Target, GlmU (the chain modelled here may be only one domain of it): MGMEAKPKVVILCGGMGTRLREETEAKPKPLVEVGGHPILWHIMKLYAHAGFTDFVLCLGYKGQLIREHFEENNREGWNIIFADTGEKTNTGGRIKRAEKFIDCENFMATYGDGLSTVDLNALYDYHLRHGKVATITCVHPYSKYGEVALAKDGAVQNFVEKPVLKDYINGGFHVYKRGFLAYLGEDDVLEHKPFARLVQEKQMMGFRHEGFWHSMDTWRDKEDLNAMWNCGTPAWKIWKD
Starting binder, a 64-residue minibinder: DIEEFEIKSGDDTYYIFIMPKSPNLYQVMIAFDYDDDYYDLIFLEVEAKSVDDVIQYIKDRFNI

Backbone model:
């Protein structure tokens, strides 16, 4: 009785993280810590928990620091390929430049700044069942700004900081057939023409995730994630120590 | 064919991709330019008689 081979996980680690400027002057965003560990480590732990331990890290801004960190601290025993994809390369171009390391029929991909309880095995199985080129995890974001409800007399009735929005957005945690690499050029923004082409061709499917999802784009996001960790109940920590 | 539009509103840039799906129905993908290394995506279906009407719907809905 055979087991299906697990795909490689391509992680986009090359961005400058300008919204975290004070944190990222000395280190790249994927090395910004949550609970004493780089956020990239948390993302990789989520994949590893689901049995996906074969990583391709698409490096750019301060990529040598990411390489050094994981070369010195790979106590997890993960197989990690460090792909230098250039400092100023767009998301699609990074994946394209890592193409030579993607030797599997399907591969997974995500951003270096998002945490979720998405069931990665269910996501992968969904992708295989529908047979289309691409699957993206779809989530409900919080609003950047609070909402205020007013009574007819103008009295403030309600303020909801970071309410959950109704619409789905790109939550990361993607799966692609290897053939998707033909959609990508060296300078492409992944989320522009390549995605639009997939949608037009009816080759992109959405995997709805209603559970925990949180990105680390701002200092406040970092504080929120660290607060969750310090309270002892971080929602994304589905692995056991 | 995919119709592509760029709309700037304040400091934000919206990249809009409009794809015919059936008569008077369009699939729309909107990429928000919030950061050099990430784009938020919204997917919509819009009933409209033309691409121009789809664009006007988007401007009204997102106040742009």
């Amino acid at each position: 009785m055979g087991m299906e081979a697990k795909p490689k996980v391509v992680i986009l680690c090359g961005g400058m993280g300008t919204r975290l400027r004070e944190e990222t002057e000395a280190k790249p965003k994927p090395l910004v810590e949550v609970g004493g560990h780089p956020i990239l480590w948390h993302i990789m732990k989520l994949y590893a928990h689901a049995g996906f331990t074969d990583f391709v890290l698409c490096l750019g801004y301060k990529g040598q620091l990411i390489r050094e960190h994981f070369e010195e601290n790979n106590r997890e025993g993960w197989n990690i390929i460090f792909a230098d994809t250039g400092e100023k390369t767009n998301t699609g171009g990074r994946i394209k430049r890592a193409e030579k390391f993607i030797d599997c029929e399907n591969f997974m991909a995500t951003y270096g700044d998002g945490l979720s309880t998405v069931d990665l095995n269910a996501l992968y199985d969904y992708h295989l069942r529908h047979g289309k080129v691409a699957t993206i995890t779809c989530v409900h974001p919080y609003s950047k700004y609070g909402e205020v409800a007013l009574a007819k007399d103008g009295a403030v009735q309600n303020f909801v900081e970071k309410p959950v929005l109704k619409d789905y957005i790109n939550g990361g945690f993607h799966v692609y057939k290897r053939g998707f690499l033909a959609y990508l050029g060296e300078d492409d923004v992944l989320e522009h023409k390549p995605f639009a082409r997939l949608v037009q061709e009816k080759q992109m499917m959405g995997f709805r995730h209603e559970g925990f999802w949180h990105s680390m784009d701002t200092w406040r996001d970092k504080e929120d994630l660290n607060a969750m960790w310090n309270c002892g109940t971080p929602a994304w920590k589905i692995w056991k120590d | 064919d995919i119709e592509e539009f760029e709309i700037k509103s304040g400091d934000d840039t919206y990249y809009i991709f409009i794809m015919p799906k059936s008569p008077n129905l369009y699939q729309v993908m909107i990429a928000f330019d919030y950061d050099d290394d990430y784009y938020d995506l919204i997917f919509l279906e819009v009933e409209a008689k033309s691409v121009d009407d789809v664009i006007q719907y988007i401007k009204d809905r997102f106040n742009i």

GlmU is an enzyme bacteria use to make UDP-GlcNAc, a building block of their cell wall. The site had two halves. One was a greasy patch with a charged rim: the target's Phe195, Ala196, Val199, Ile136 and Met204, with His192 and Lys193 beside them. The starting binder covered it with side chains from its strands, including Phe17, Met19, Met29, Leu41 and Phe43, while its Glu4 formed a salt bridge with Lys193. The other half was polar: the target's glycine-rich loop around Gly15 to Arg19, with the acidic Asp113, Asp167 and Asp217 nearby. The binder's loop from Asp33 to Tyr39 faced that side.

The structures here are models and every effect on binding is a prediction drawn from them; nothing was measured. Each variant was compared with the working design, meaning the best one so far.

The first variant was Y34W, in the binder's loop. Its predicted grip on the target neither tightened nor loosened. Tyr34 had lain against the target's Arg19 and hydrogen-bonded to it through its backbone. Trp34 kept both contacts and added a hydrogen bond to Asp217. Probably the larger aromatic ring did much the same job as the old one, though the contacts don't show why the extra bond counted for nothing. The working design stayed as it was.

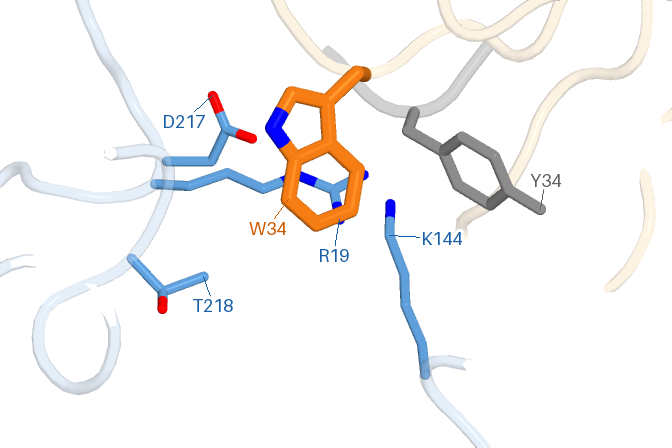
Close-up of Y34W, with the old side chain in gray, the new one in orange and target residues including Arg19 and Asp217 in blue. Dashes in these pictures mark polar contacts in a single prediction; only those that persist from model to model count as bonds in the text.

Next was Y39W, at the far end of the same loop. In comparison to the working design, the binder carrying it showed no predicted change in affinity for the target. Tyr39 had rested on the target's Val189, Glu191 and His192, and Trp39 rested on the same three, with a new backbone hydrogen bond to Asn170. One flat aromatic replaced another, which may be why so little happened. Tyr39 stayed.

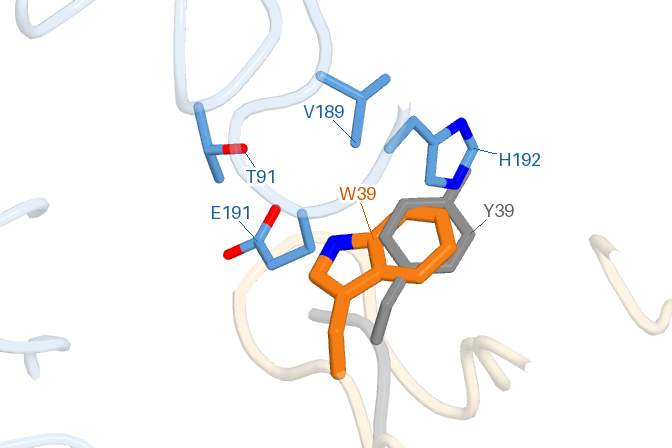
Close-up of Y39W, with the target's Thr91, Val189, Glu191 and His192.

Then came Y38H + F62Y, one mutation in the loop and one in the helix near the binder's C-terminus. This variant, scored against the target, had a predicted gain in affinity. Tyr38 had leaned on the target's Tyr111, and its side chain had hydrogen-bonded to the backbone of Asn170. His38 lost that bond and sat only loosely near Tyr111, Asp113, Trp213 and Asp217. Residue 62 had no lasting contact with the target before or after. The contacts therefore don't explain the gain, and it can't be divided between the two mutations. Both went into the working design.

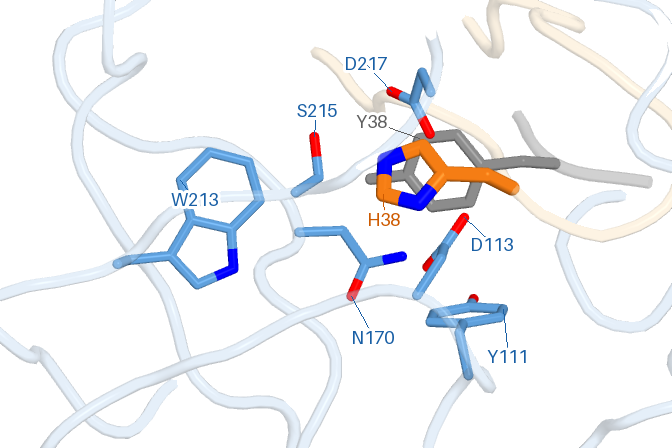
Close-up of Y38H, with target residues including Tyr111, Asp113, Asn170 and Asp217.

D37N followed, a swap of a charged side chain for a neutral one of nearly the same size. Under this mutation the interface was predicted to become weaker. The side chain of Asp37 had hydrogen-bonded to the backbone of the target's Gly15. Asn37 still touched Gly15, and Thr91 too, but the bond was gone. Losing it is a likely reason for the drop, and a new salt bridge between the binder's Arg61 and the target's Asp167 evidently didn't make up for it. Asp37 was kept.

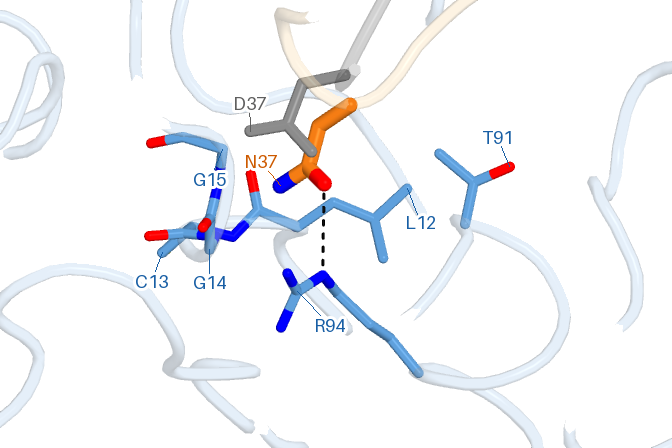
Close-up of D37N, with target residues including Gly14, Gly15, Thr91 and Arg94.

L41E + F43M changed two neighbours on the strand facing the greasy patch. Introduced into the binder, the pair gave an affinity that was predicted to be compromised. Leu41 had sat against the target's Asn170 and Phe195; Glu41 touched both, hydrogen-bonded to Asn170 and also met Glu191. Placing one negative charge beside another probably hurt. Met43 still reached Val199, as Phe43 had, but with a flexible chain instead of a ring. The two mutations were never separated, so neither can be blamed alone. Both were dropped.

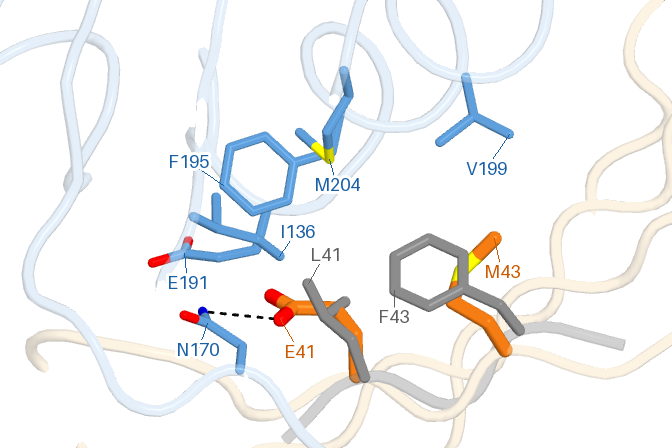
Close-up of L41E + F43M, with target residues including Asn170, Glu191, Phe195 and Val199.

Position 41 came up again with L41T. The predicted grip of this variant on the target tightened. Leu41's contacts with Asn170 and Phe195 gave way to a backbone-to-backbone hydrogen bond between Thr41 and the target's Asn170. The whole binder shifted in the model, bringing its Phe32 against Tyr145 and His38 against Asp113. My inference is that a smaller side chain let the strand settle closer to Asn170, but with the pose moving, part of the gain may have come from elsewhere. Thr41 joined the working design.

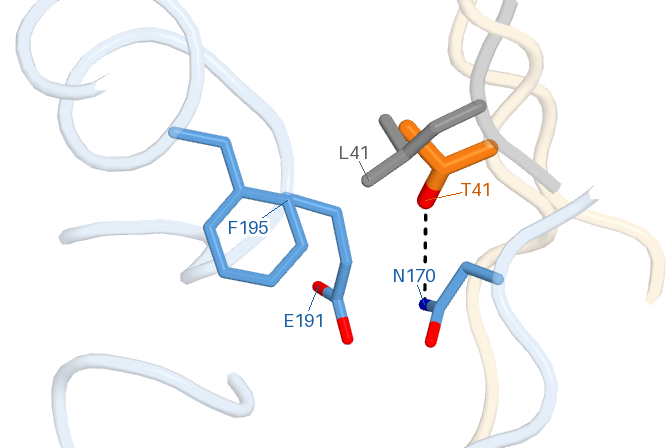
Close-up of L41T, with the target's Asn170, Glu191 and Phe195.

Y34A went back to the loop and removed the ring altogether. In comparison to the working design, this binder showed no predicted change in affinity for the target. Tyr34 had been lying against Arg19, and Ala34 had no lasting contact. The binder's Asp33 formed a salt bridge with Arg19 instead, while Asp33 and Asp40 both came close to the target's Asp217, like charge near like. The new attraction and the new repulsion may roughly have cancelled. Tyr34 stayed.

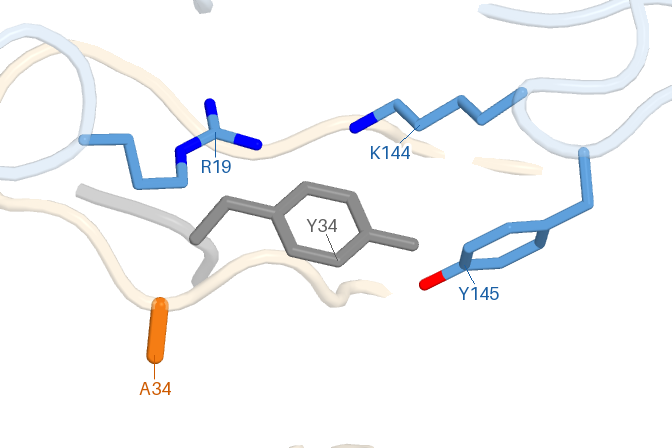
Close-up of Y34A, with the target's Arg19, Lys144 and Tyr145.

T41Q tested a longer polar side chain at position 41. Scored against the target, this variant had a predicted loss in affinity. Thr41's backbone pairing with Asn170 disappeared. Gln41 offered a hydrogen bond to Asn170 and lay against Asn170, Glu191 and Phe195, the same three residues Glu41 had met, and the pose shifted again. Since Gln carries no charge, length looks like a problem here in its own right. Thr41 was kept.

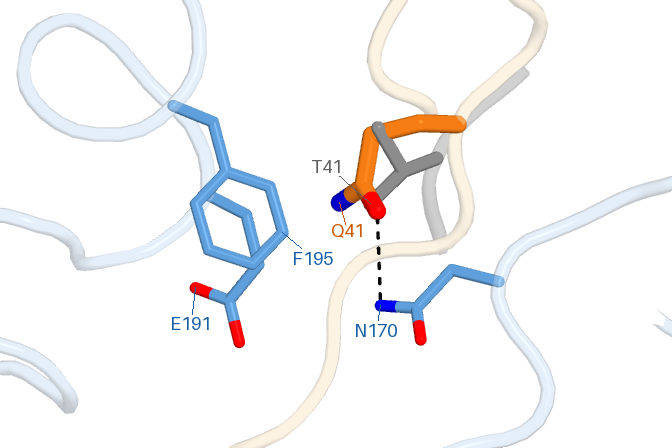
Close-up of T41Q, with the target's Asn170, Glu191 and Phe195.

M29I was a swap between two greasy side chains in the middle of the sheet. Under this mutation the interface was predicted to become stronger. Met29 had touched the target's His192, Phe195 and Ala196; Ile29 let go of His192 and took up Val199, so all its partners were now nonpolar. That is a plausible reason for the gain. Nearby, Thr41 now touched Phe195, and Phe43 moved from Val199 to Asn170. The binder's Asp40 also came near Asp217, an unfavorable pairing that didn't outweigh the rest. Ile29 joined the working design.

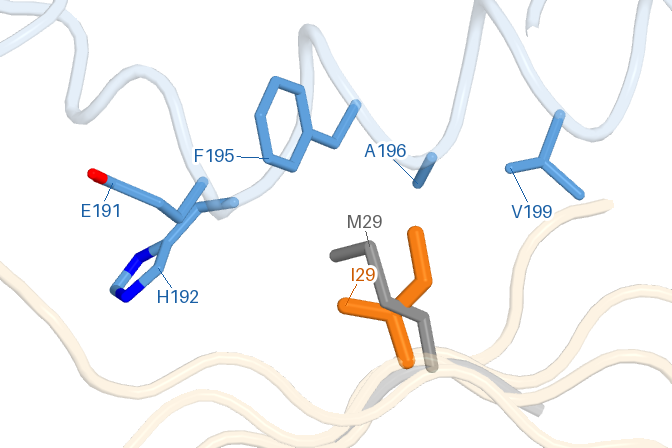
Close-up of M29I, with target residues including His192, Phe195, Ala196 and Val199.

K21R exchanged one positive side chain for another, away from the target. Introduced into the binder, it gave an affinity that was predicted to be conserved. Neither Lys21 nor Arg21 had a lasting contact. In the loop, the model lost Asp35's contact with Gly17 and Asp37's hydrogen bonds to the backbones of Gly14 and Gly15, and the contacts don't say why that cost nothing. Lys21 stayed.

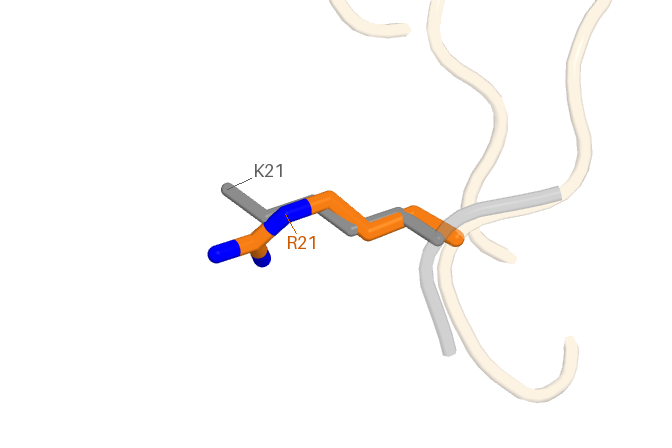
Close-up of K21R, where no target residue is close enough to be drawn.

D1N removed a negative charge at the very start of the binder. The predicted grip of this variant neither tightened nor loosened. Asp1 had only grazed the target's Gln200, and so did Asn1, so there was little to gain or lose at that spot. As before, some of Asp35's contacts with Gly17 and Thr18 vanished from the model with no effect on the outcome. Asp1 stayed.

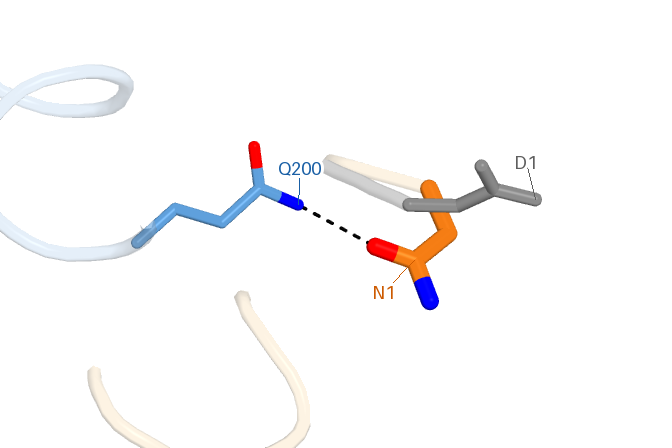
Close-up of D1N, with the target's Gln200.

F17L trimmed an aromatic ring at the greasy patch. In comparison to the working design, the binder carrying it showed a large predicted loss of affinity for the target. Phe17 had covered both His192 and Ala196, whereas Leu17 reached only His192. The binder's Ile2 also lost Ala196, and Asp35 lost Gly17 and its bond to the backbone of Thr18. A new contact between Tyr39 and Thr91 was no compensation. The smaller side chain probably left part of the patch uncovered. Phe17 was kept.

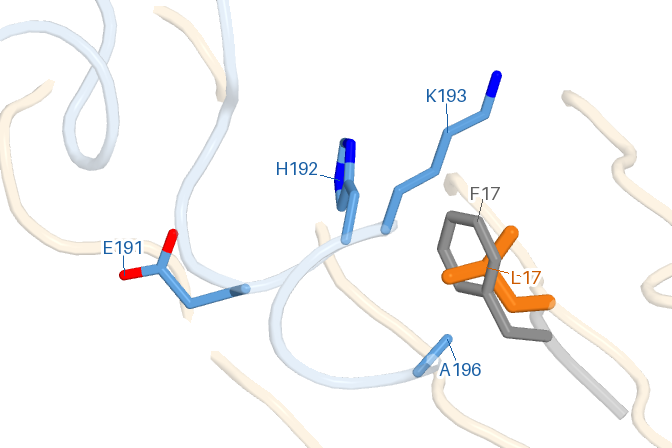
Close-up of F17L, with the target's Glu191, His192, Lys193 and Ala196.

D35E lengthened an acidic side chain in the loop while keeping its charge. Scored against the target, this variant showed no predicted change in affinity. Asp35 had touched Gly17, Thr18 and Arg19, with hydrogen bonds to Thr18 and to the backbones of Thr18 and Arg19. Glu35 was left only loosely near Gly17 and Thr18. On paper that is a lot to lose, and the contacts don't explain why the outcome held. Asp35 stayed.

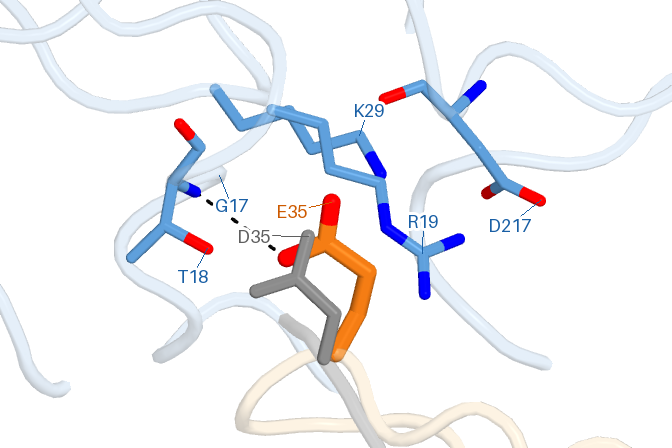
Close-up of D35E, with target residues including Gly17, Thr18, Arg19 and Asp217.

D36S + R61I removed a charge from the loop and another from the helix. Under this pair the interface was predicted to become weaker. Asp36 had made a salt bridge with the target's Lys29 and a hydrogen bond to the backbone of Gly17, and Arg61 a salt bridge with Asp167. Ser36 and Ile61 made only loose contacts, and the pose shifted. Losing two salt bridges is a reasonable explanation, but the variant can't say which mattered more. Both original residues stayed.

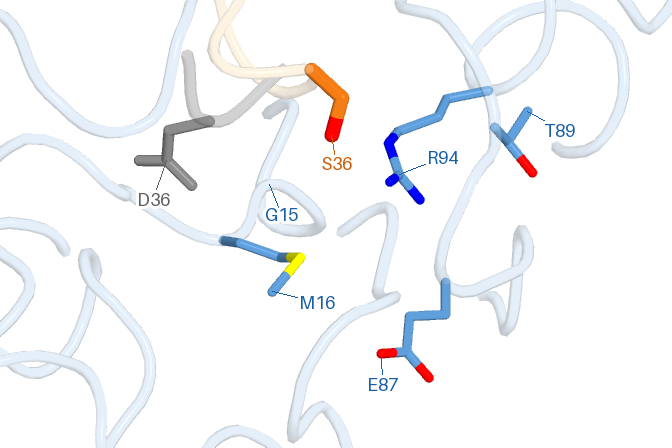
Close-up of D36S, the old binder laid onto the new pose, with target residues including Gly15, Met16, Glu87 and Arg94.

L44V shortened a greasy side chain near the edge of the interface. Introduced into the binder, it gave an affinity that was predicted to be conserved. Leu44 and Val44 both lay against the target's Asp167 and nothing else. A slightly smaller nonpolar group against an acidic residue probably changed little. Leu44 stayed.

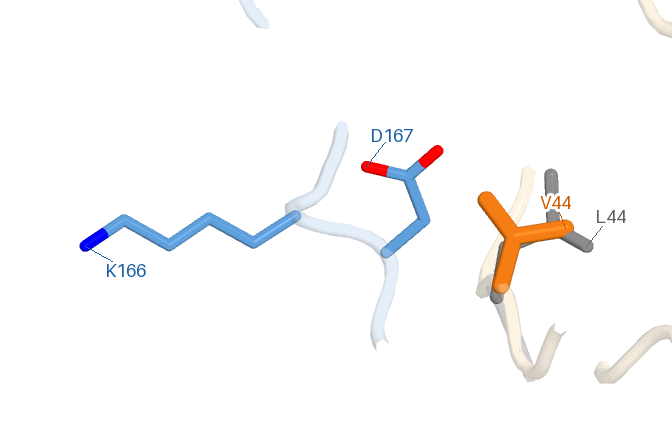
Close-up of L44V, with the target's Lys166 and Asp167.

D35N kept the size of the loop residue and removed its charge. The predicted grip of this variant on the target tightened. Asp35's contacts with Gly17 and Thr18 were given up, while Asn35 touched Arg19 and Asp217 and hydrogen-bonded to both Asp113 and Asp217. A neutral amide should sit more easily between two acidic residues than a carboxylate would, which fits the gain. Tyr34 also regained its backbone bond to Arg19, while Asp37 lost its contacts with Gly14 and Arg94. Asn35 joined the working design.

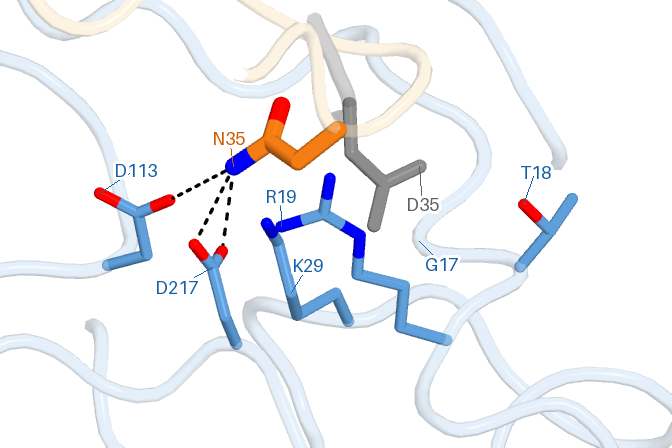
Close-up of D35N, with target residues including Thr18, Arg19, Asp113 and Asp217.

That variant was the overall best. It carries Y38H, F62Y, L41T, M29I and D35N, and its predicted improvement over the start is large: DIEEFEIKSGDDTYYIFIMPKSPNLYQVIIAFDYNDDHYDTIFLEVEAKSVDDVIQYIKDRYNI

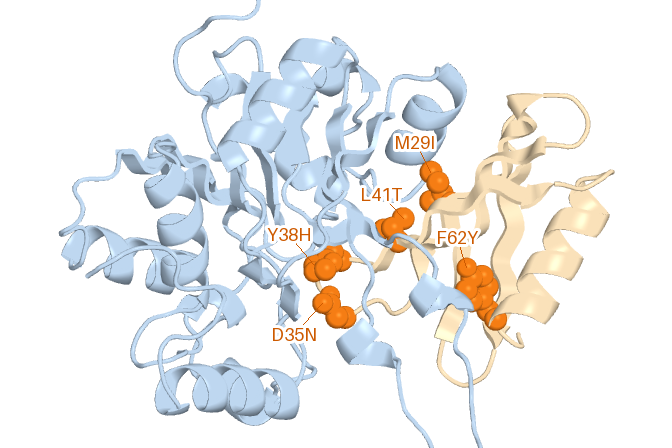
The whole final complex, with the target in pale blue, the binder in pale orange and the side chains that differ from the start as orange spheres.

So what does this target want? On the greasy side, the predictions favor a full aromatic at 17, over His192 and Ala196, and a branched nonpolar residue at 29, against Phe195, Ala196 and Val199. Phe43 reaches a broad pocket in the final model, including Ile136, Ile169 and Met204, so I would keep it, though its replacement was only tried alongside L41E. At 41 the predictions favor a small Thr whose backbone pairs with Asn170; avoid long polar side chains there, charged or not.

On the polar side, keep Asp37 for the backbone of Gly15. Asp36 and Arg61 look worth keeping for their charges, with the caveat that they were only changed together. At 35, a neutral Asn beside Asp113 and Asp217 was favored over either acid. His38 and Tyr62 hydrogen-bond to Asp113 and Asp167 in the final model, but their gain came as a pair, so their separate worth is unknown. Positions 34 and 39 tolerated the changes tried, as did 1, 21 and 44, which makes them poor places to look for big gains. Above all, avoid shrinking Phe17 and avoid putting new negative charge next to the target's own acids.